The starting design is an antibody Fv modelled against a Roadblock/LC7 domain-containing protein from Comamonadaceae.

Target: MTTVEAFIYQLAAFPGVEGCALVDADTGMAWHHAGSMPDMEQIGEASIEFWRVHKRLSSHFRDFGNFNSSAHSFANRVIALFPCSREPALVLVCVATKGNIDWVRWGEKLAGLKHALALPRDQHLAGG

Starting design: VH: QVQLQHSGGGLEQPGGSLRISCAASGFTFSSYAMSWVRQAPGKGLQWVSTIKKSGTSAHYADSVRGRFTVSRDTSKNMVYLQMNSLRVEDTALYYCVKLYFYFDFWGQGTLVTVSS VL: DIQMTQSPATLSVSPGETVTLSCRASQSYDSSAAWYRHKAGQAPMILVSGTTNLYSGAPARFSGSGYGTEFTLTITSLQSEDFAVYYCLQRYRGSYTFGQGTKVEVK

Here is the predicted structure of the unmutated complex.
């Protein structure tokens, strides 16, 4: 299991989180997914279109500062999108219940994922 | 060390079929998507297909869609390309490629020749 | 369809020179390019990802840049192993498109 993949499993393991997918914004492909949601890969890939809408419209919001996240609220769930890397362009998609979730600790784990994605490729490819 | 070992290349006639294979070692195979990329004699590189780490979803170049099928066997660390309805323009050196967001590590390739 | 057009097709240079290779995408998809070196008899090697990021294991003499539909690879102080064919790559919507290649050869 790679370091990046391990972060996806950890993010998906939080109480109230039903799944996470790391989706490539260029190809639309989910590289990793985890959680109890059975269709998490497909949901992640479909959700990247929300990110593409943001990118298409981003010039309207350039004075708002850097984009942090989006949340799409349904009757029973939230789909949240978090840019994780600019190059490659990767977005973390999170499906969660509307209950009490420790978003502070979850956000710290997400920061760990972003840091891992920014490191040069290393020995983890050889299993180290 | 990452290693991608090719097998199954050879000569076929137009309309024929061939299966080529790639054995992976030196990395956690189940954590990575895999691709086939080919190079025809005197031509540049051309992406052929990509299979996701689960093996349940694959993508194909338009030129091979419906004729080629990529598959993987995670228990054996194997990637396969089943090539049906072969055409002369499928003649190429076929590379098996490990993906880490890009074409990260390439095998040495196996030659497929399609001629009448 | 994305079409990636590389220029020049062939470049004749001496070791130690600094060269710049170009790649143009037919459409802007707000995506990045990667660059590969392909030496005869060897597997291709990634040099640059994300338009500007030197890939792990690639020599420091390689650098990339780009904006919009225009991408470049620069090789400073060209070495003997740099006489090869170079490809740019763009990734978009489940598809991968290489340029046709630039051959860098000894003058």
């Amino acid at each position: 299991m790679t370091t990046v993949e391990a972060f996806i499993y950890q993010l998906a393991a939080f109480p109230g989180v039903e799944g996470c997918a790391l989706v490539d914004a260029d190809t639309g492909m989910a590289w990793h997914h985890a959680g109890s949601m059975p269709d998490m890969e497909q949901i992640g890939e479909a959700s990247i279109e929300f990110w593409r809408v943001h990118k298409r419209l981003s010039s309207h919001f350039r004075d708002f500062g850097n984009f942090n996240s989006s949340a799409h609220s349904f009757a029973n769930r939230v789909i949240a999108l978090f840019p994780c890397s600019r190059e490659p362009a990767l977005v973390l998609v999170c499906v969660a219940t509307k209950g009490n979730i420790d978003w502070v600790r979850w956000g710290e784990k997400l920061a760990g994922l972003k840091h891992a994605l920014a490191l040069p490729r290393d020995q983890h490819l050889a299993g180290g | 060390q990452v290693q991608l070992q090719h097998s199954g290349g050879g000569l076929e006639q137009p309309g024929g079929s061939l299966r080529i294979s790639c054995a992976a070692s030196g990395f956690t195979f189940s954590s990575y998507a895999m691709s086939w990329v080919r190079q025809a004699p005197g031509k540049g590189l051309q992406w052929v297909s990509t299979i996701k780490k689960s093996g349940t979803s694959a993508h194909y170049a338009d030129s091979v869609r419906g004729r080629f099928t990529v598959s993987r066997d995670t228990s054996k660390n194997m990637v396969y390309l089943q090539m049906n309805s072969l055409r002369v323009e499928d003649t190429a050196l076929y590379y098996c490629v490990k993906l880490y967001f890009y074409f990260d590590f390439w095998g040495q390739g196996t030659l497929v020749t399609v001629s009448s | 369809d994305i079409q990636m057009t590389q220029s020049p097709a062939t470049l004749s240079v001496s070791p130690g020179e600094t060269v710049t290779l170009s790649c143009r995408a037919s459409q802007s998809y707000d995506s990045s390019a990667a660059w590969y070196r392909h030496k005869a008899g060897q597997a291709p090697m990634i040099l640059v990802s994300g338009t500007t990021n030197l890939y792990s294991g690639a020599p420091a003499r390689f650098s990339g840049s780009g904006y919009g539909t225009e991408f470049t690879l620069t090789i400073t102080s060209l070495q003997s192993e740099d006489f090869a064919v170079y490809y740019c790559l763009q990734r978009y919507r489940g598809s991968y498109t290489f340029g046709q290649g630039t051959k860098v050869e000894v003058k």

Numbering runs sequentially along each chain. Binder residues are marked heavy or light, and all others belong to the target.

The heavy chain lays nonpolar side chains against target W31 and reaches E5, E41 and E45 with lysines. The light chain's CDR-L3 follows the target loop around D26 and T27. All structures and effects described here are computed, with each verdict resting on a predicted interface rather than an experiment.

## Candidate 1

The first replacements are heavy F101→I + light Y96→W. The phenylalanine, in CDR-H3, rests against target W31, P88 and L90, and the tyrosine, in CDR-L3, against T27. The calculation favors the pair, making this the current lead.

Isoleucine gives up L90, while tryptophan keeps T27 and adds M29. CDR-H1 also gains hydrogen bonds to the target's C-terminal tail. The broader ring may help, but neither replacement is tested alone.

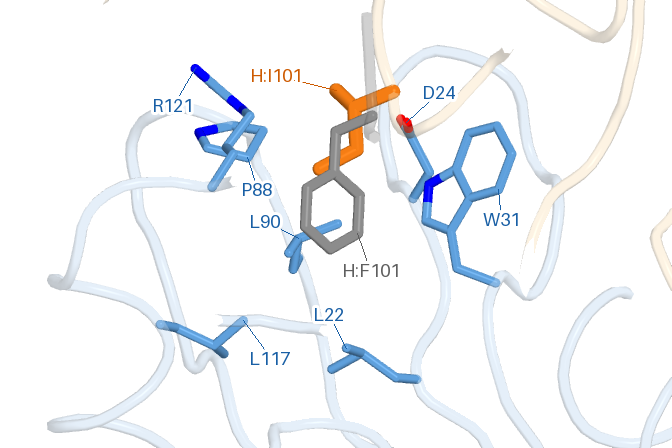
Heavy F101→I near target W31, P88 and L90, with the old side chain gray, the new one orange and target residues blue. Each close-up shows one of several predicted models, with close polar atoms joined by dashes; some don't hold up in repeat predictions, and the text doesn't count them.

## Candidate 2

Heavy I101→V shortens the side chain touching target W31 and P88. This is expected to reduce affinity.

Valine retains only P88, and the hydrogen bonds to the tail disappear. It is probably too small to span this hydrophobic patch.

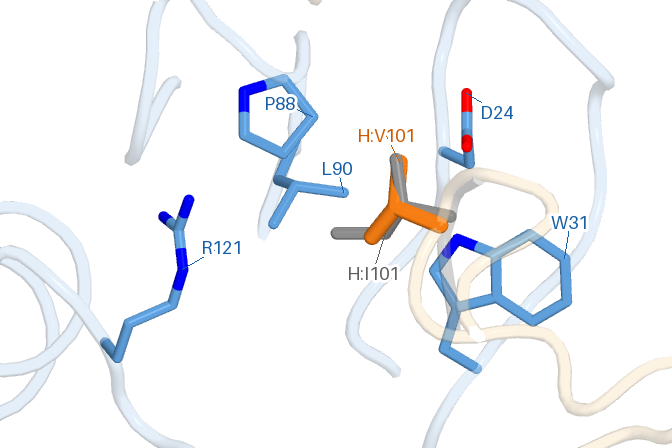
Heavy I101→V beside target W31, P88 and L90.

## Candidate 3

Next comes heavy I101→F + light S31→A + light T52→S. The isoleucine contacts target W31 and P88, the serine grazes D26, and the threonine has no regular partner. By the model, this candidate is more likely to bind, and it becomes the current lead.

The binder shifts, and the restored phenylalanine meets W31, P88, L90 and L117, although the tail bonds are lost. Neither light replacement adds a contact, so fuller aromatic packing is the likeliest explanation, though it is not isolated.

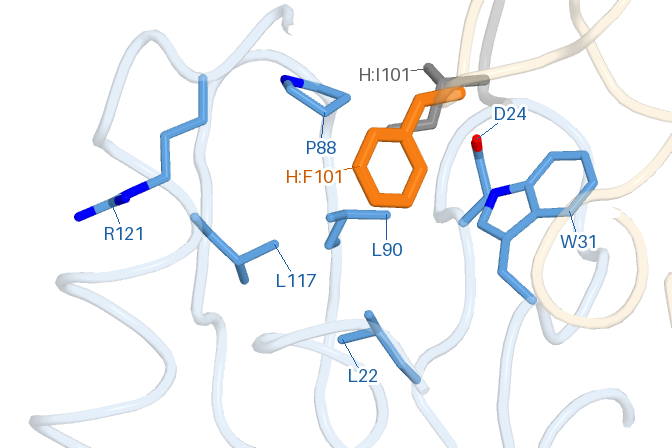
Heavy I101→F among target W31, P88, L90 and L117.

## Candidate 4

Heavy Y100→Q + light R91→D replaces a tyrosine that brushes target V4 and an arginine that forms a salt bridge with D24 and leans on T27. The calculation strongly disfavors the result.

The binder cannot be placed reliably, so its new contacts are unknown. An aspartate facing the acidic D24 and D26 would plausibly turn attraction into repulsion.

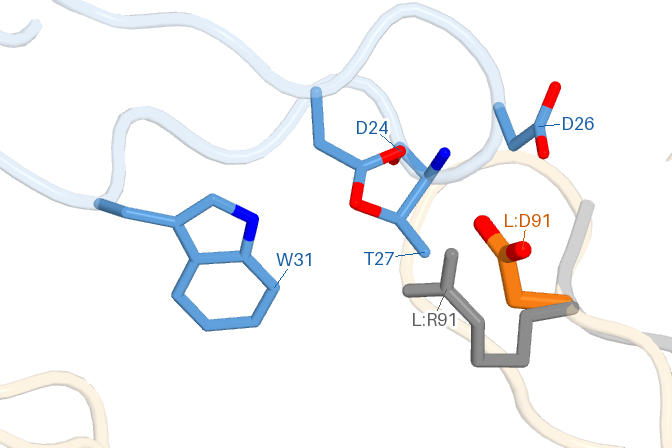
Light R91→D, overlaid on the earlier pose, near target D24, D26 and T27.

## Candidate 5

Light S52→P alters a CDR-L2 residue with no lasting target contact. The model rates this candidate less likely to bind.

Proline finds no partner either. Elsewhere, light S56 gains a hydrogen bond to D122 and heavy F101 loses L117. Proline's rigid backbone may act indirectly, since local contacts offer no explanation.

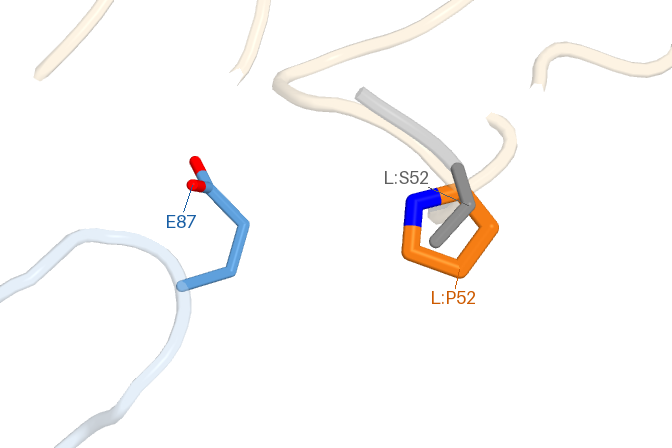
Light S52→P, shown with target E87.

## Candidate 6

This candidate carries heavy F101→V + light D30→S + light S56→R. The phenylalanine fills the patch around target W31, the aspartate pairs with K55, and the serine skims P120 and L125. A large reduction in affinity is expected.

Valine reaches only P88, and the K55 salt bridge is gone. Light R56 forms a new one with D122, apparently too little to offset those losses.

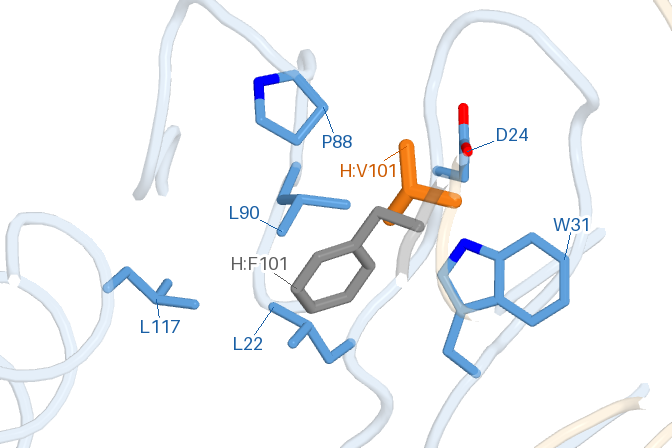
Heavy F101→V with target W31, P88, L90 and L117.

## Candidate 7

The replacements are light N53→M + light S56→G + light R93→Y. The asparagine lies against target E87, and the serine is at the interface's edge. The arginine bonds to the D26 backbone and pairs with E49, while sitting against the similarly charged R52. The set is disfavored by the calculation.

Methionine still meets E87, and glycine makes only faint contact. Tyrosine keeps the backbone bond and lies along T27, G28 and R52, but offers E49 a hydrogen bond in place of a salt bridge. That charge pair may matter more than relieving repulsion from R52.

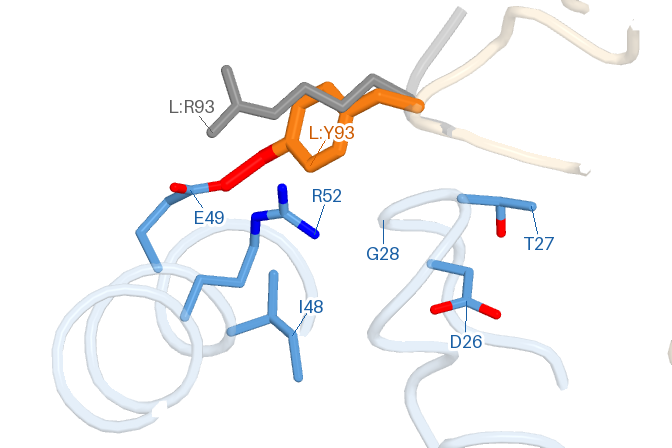
Light R93→Y near target D26, E49 and R52.

## Candidate 8

Heavy F101→P exchanges the ring that contacts target W31, P88, L90 and L117. By the model, binding becomes far less likely.

Proline touches D24 and W31 in a shifted pose, and CDR-H1 and CDR-H2 both lose contacts. Its small ring probably leaves the patch underfilled while also constraining the loop.

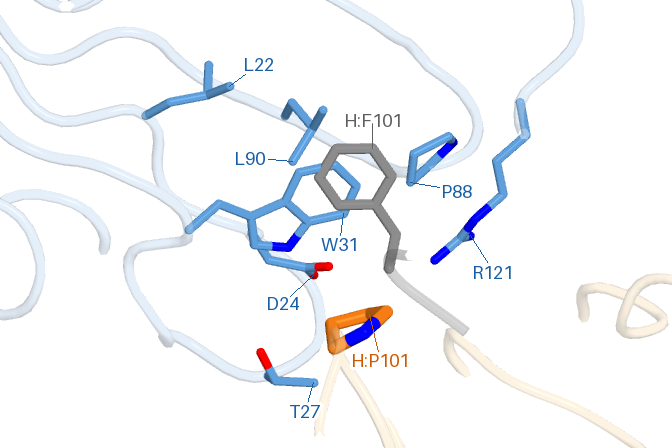
Heavy F101→P beside target D24, W31 and P88.

## Candidate 9

Heavy K52→F + light D30→Y puts aromatics at two charged positions. The CDR-H2 lysine bridges to target E41 and E45, touches M29 and bonds to the A30 backbone, while the aspartate pairs with K55. Together they are expected to reduce affinity sharply.

Phenylalanine settles against M29 and W31, and tyrosine scarcely reaches K55. Added nonpolar contact seems a poor substitute for the salt bridges lost at both sites.

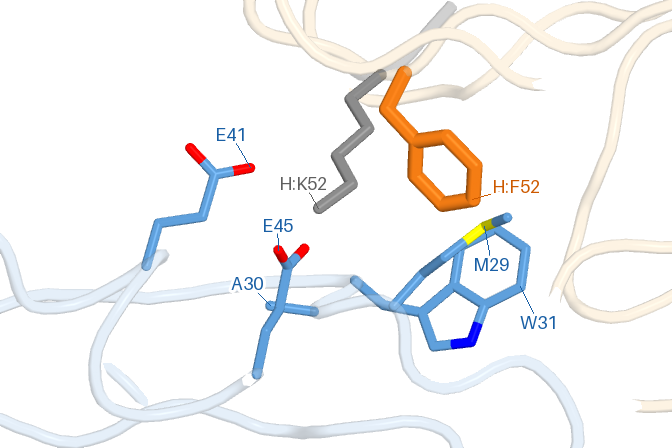
Heavy K52→F among target M29, W31, E41 and E45.

## Candidate 10

In light S56→R + light R91→N + light Y92→L, the outgoing arginine holds target D24 and T27, whereas the serine and tyrosine make only glancing contact. The calculation heavily disfavors this combination.

No dependable pose emerges. Asparagine cannot form the D24 salt bridge, so simply removing the positive charge may be costly, although the other replacements could contribute.

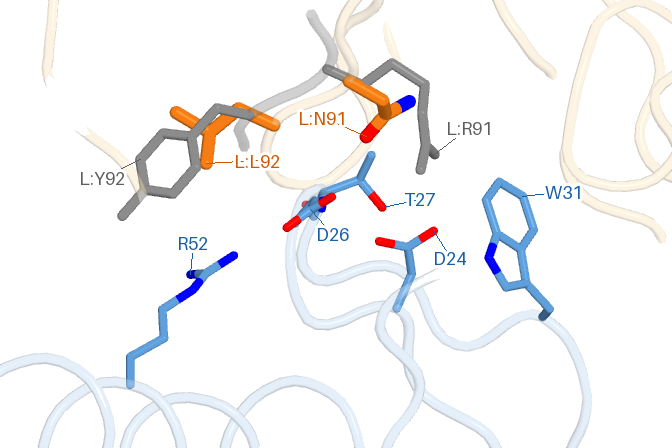
Light R91→N + light Y92→L, overlaid on the earlier pose, near target D24, D26 and R52.

## Candidate 11

Heavy F101→L + light R91→E changes both the ring on target W31 and the partner of D24. This candidate is much less likely to bind, by the model.

The predicted placement is too uncertain to read contacts from. Glutamate would bring negative charge to an acidic site, and leucine would probably cover less of the hydrophobic patch.

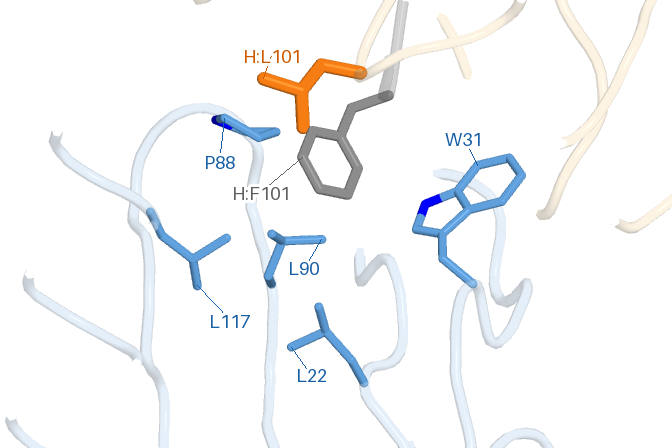
Heavy F101→L, overlaid on the earlier pose, with target W31, P88 and L90.

## Candidate 12

Heavy Y32→R + light S56→R replaces a CDR-H1 tyrosine resting on target T2 and the serine near P120 and L125. The pair is expected to reduce affinity.

Heavy R32 only grazes the target, while light R56 lies against D122. The pose shifts, giving heavy K53 new hydrogen bonds but separating heavy S31 from E5 and heavy A33 from W31. A less well seated CDR-H1 may be responsible.

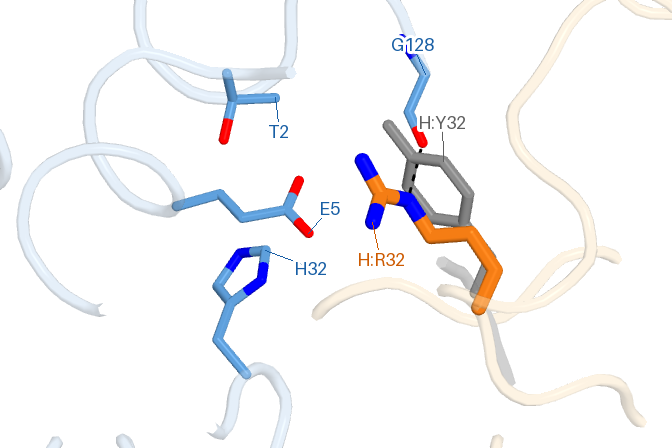
Heavy Y32→R, with the old binder overlaid on the new pose, near target T2, E5 and H32.

## Candidate 13

Light G94→Y adds a side chain in CDR-L3, where the current lead's glycine makes no consistent contact. It is expected to enhance affinity and is carried forward into the current lead.

Tyrosine lies across target G28, M29 and E45, with hydrogen bonds to E45 and the G28 backbone, while its own backbone bonds to that of T27. This lone replacement probably works by filling unused space with a group that can both pack and hydrogen-bond.

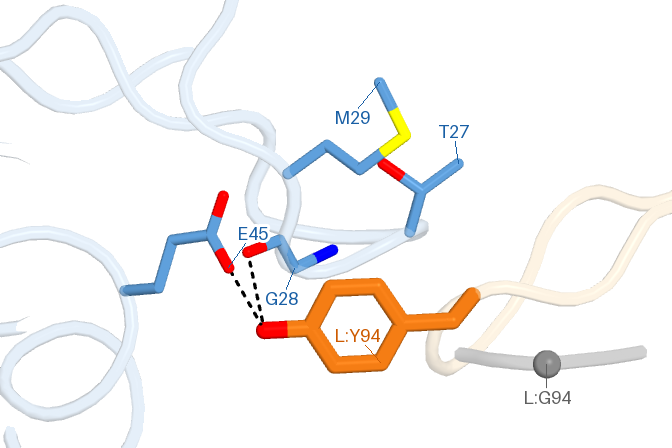
Light G94→Y beside target T27, G28, M29 and E45.

## Candidate 14

Light Y94→T swaps that tyrosine, spanning target T27 to M29 and E45, for a smaller hydroxyl-bearing residue. The calculation disfavors it.

Threonine makes no sustained contact, and light R91 loses the salt bridge it has with D26 in the current lead. A hydroxyl seems insufficient without the ring's reach and surface.

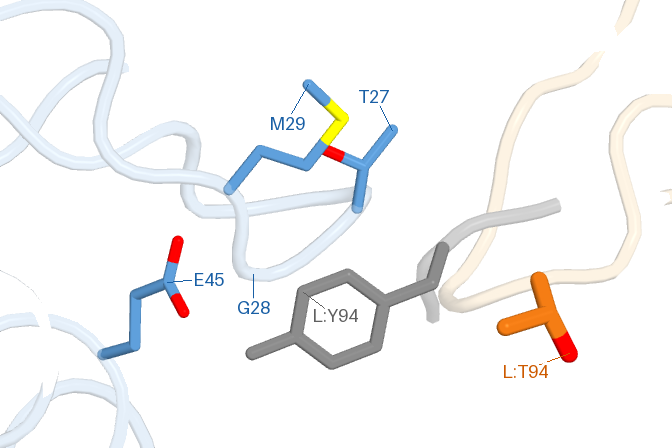
Light Y94→T with target G28, M29 and E45.

## Candidate 15

Light R91→S + light Y92→R + light R93→H rewrites a stretch of CDR-L3. Light R91 pairs with target D24 and D26, light Y92 brushes D26 and T27, and light R93 pairs with E49. The model finds binding far less likely.

Those salt bridges all vanish. Histidine retains only the backbone bond to D26, and the other two residues hardly meet the target. The new arginine forms no salt bridge, suggesting that a charge must be precisely placed to help.

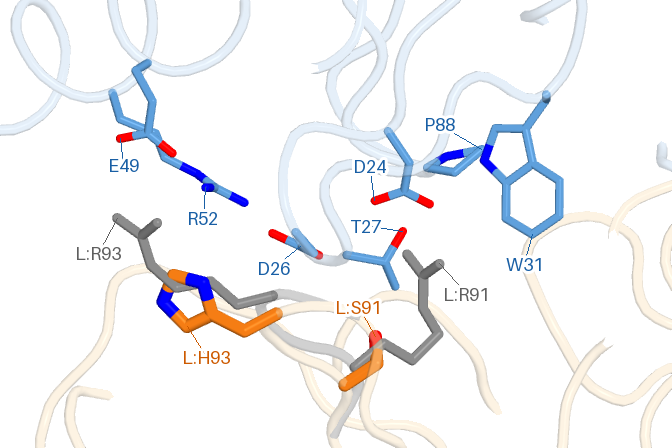
Light R91→S + light R93→H near target D24, D26 and E49.

## Candidate 16

Here the replacements are heavy Y100→L + heavy D104→K + light Y94→D. In the current lead, heavy Y100 contacts target R121, H124 and L125, heavy D104 pairs with R121, and light Y94 bonds to E45 and the loop around G28. The calculation strongly disfavors the set.

No trustworthy pose is found. Lysine near R121 and aspartate near E45 would each oppose a like charge, and losing both rings probably weakens packing too.

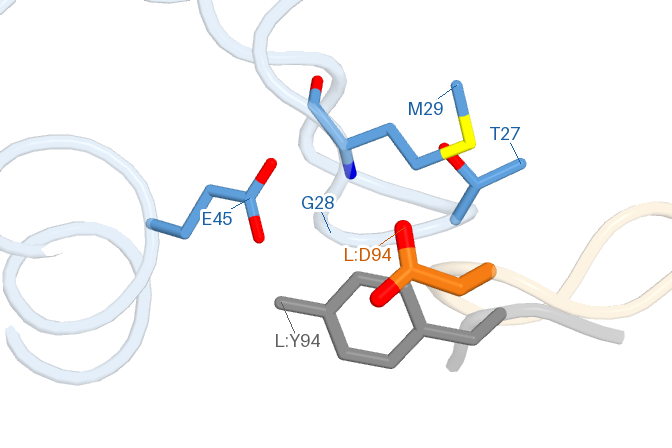
Light Y94→D, overlaid on the earlier pose, near target G28, M29 and E45.

## What the predictions favor

The best design is candidate 13, which the model rates far more likely to bind than the start. It carries light S31→A + light T52→S + light G94→Y + light Y96→W, with the heavy chain back at its original sequence.

Final design: VH: QVQLQHSGGGLEQPGGSLRISCAASGFTFSSYAMSWVRQAPGKGLQWVSTIKKSGTSAHYADSVRGRFTVSRDTSKNMVYLQMNSLRVEDTALYYCVKLYFYFDFWGQGTLVTVSS VL: DIQMTQSPATLSVSPGETVTLSCRASQSYDASAAWYRHKAGQAPMILVSGTSNLYSGAPARFSGSGYGTEFTLTITSLQSEDFAVYYCLQRYRYSWTFGQGTKVEVK

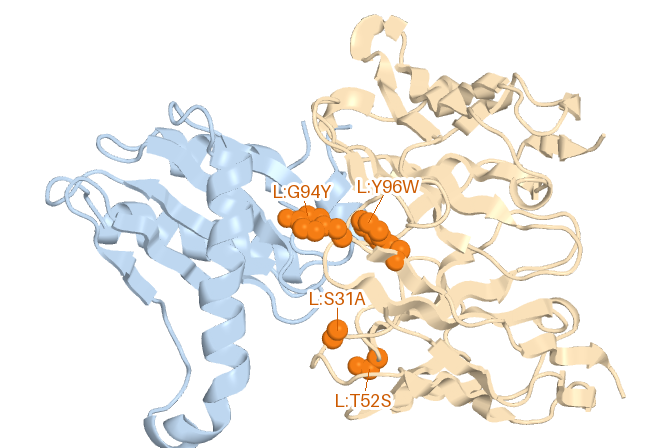
The final complex, with the target pale blue, the binder pale orange and side chains that differ from the start as orange spheres.

The predictions favor aromatic rings at two main sites. Phenylalanine at heavy 101 covers target W31, P88, L90 and L117, and tyrosine at light 94 combines packing and hydrogen bonding around G28, M29 and E45. Single replacements support both choices. Tryptophan at light 96 extends contact to M29, though its own contribution is not isolated.

Around these rings, the calculation prefers complementary charges: light R91 for D24 and D26, light R93 for E49, heavy K52 for E45, light D30 for K55, and heavy D104 for R121, which heavy Y100 also touches. This evidence comes from combined replacements and is most consistent for light R91, since every candidate lacking it is strongly disfavored.

The predictions argue against small side chains at heavy 101 or light 94, proline at heavy 101 or light 52, negative charge facing the acidic stretch around D24, and trading established salt bridges for extra packing or contacts at the rim.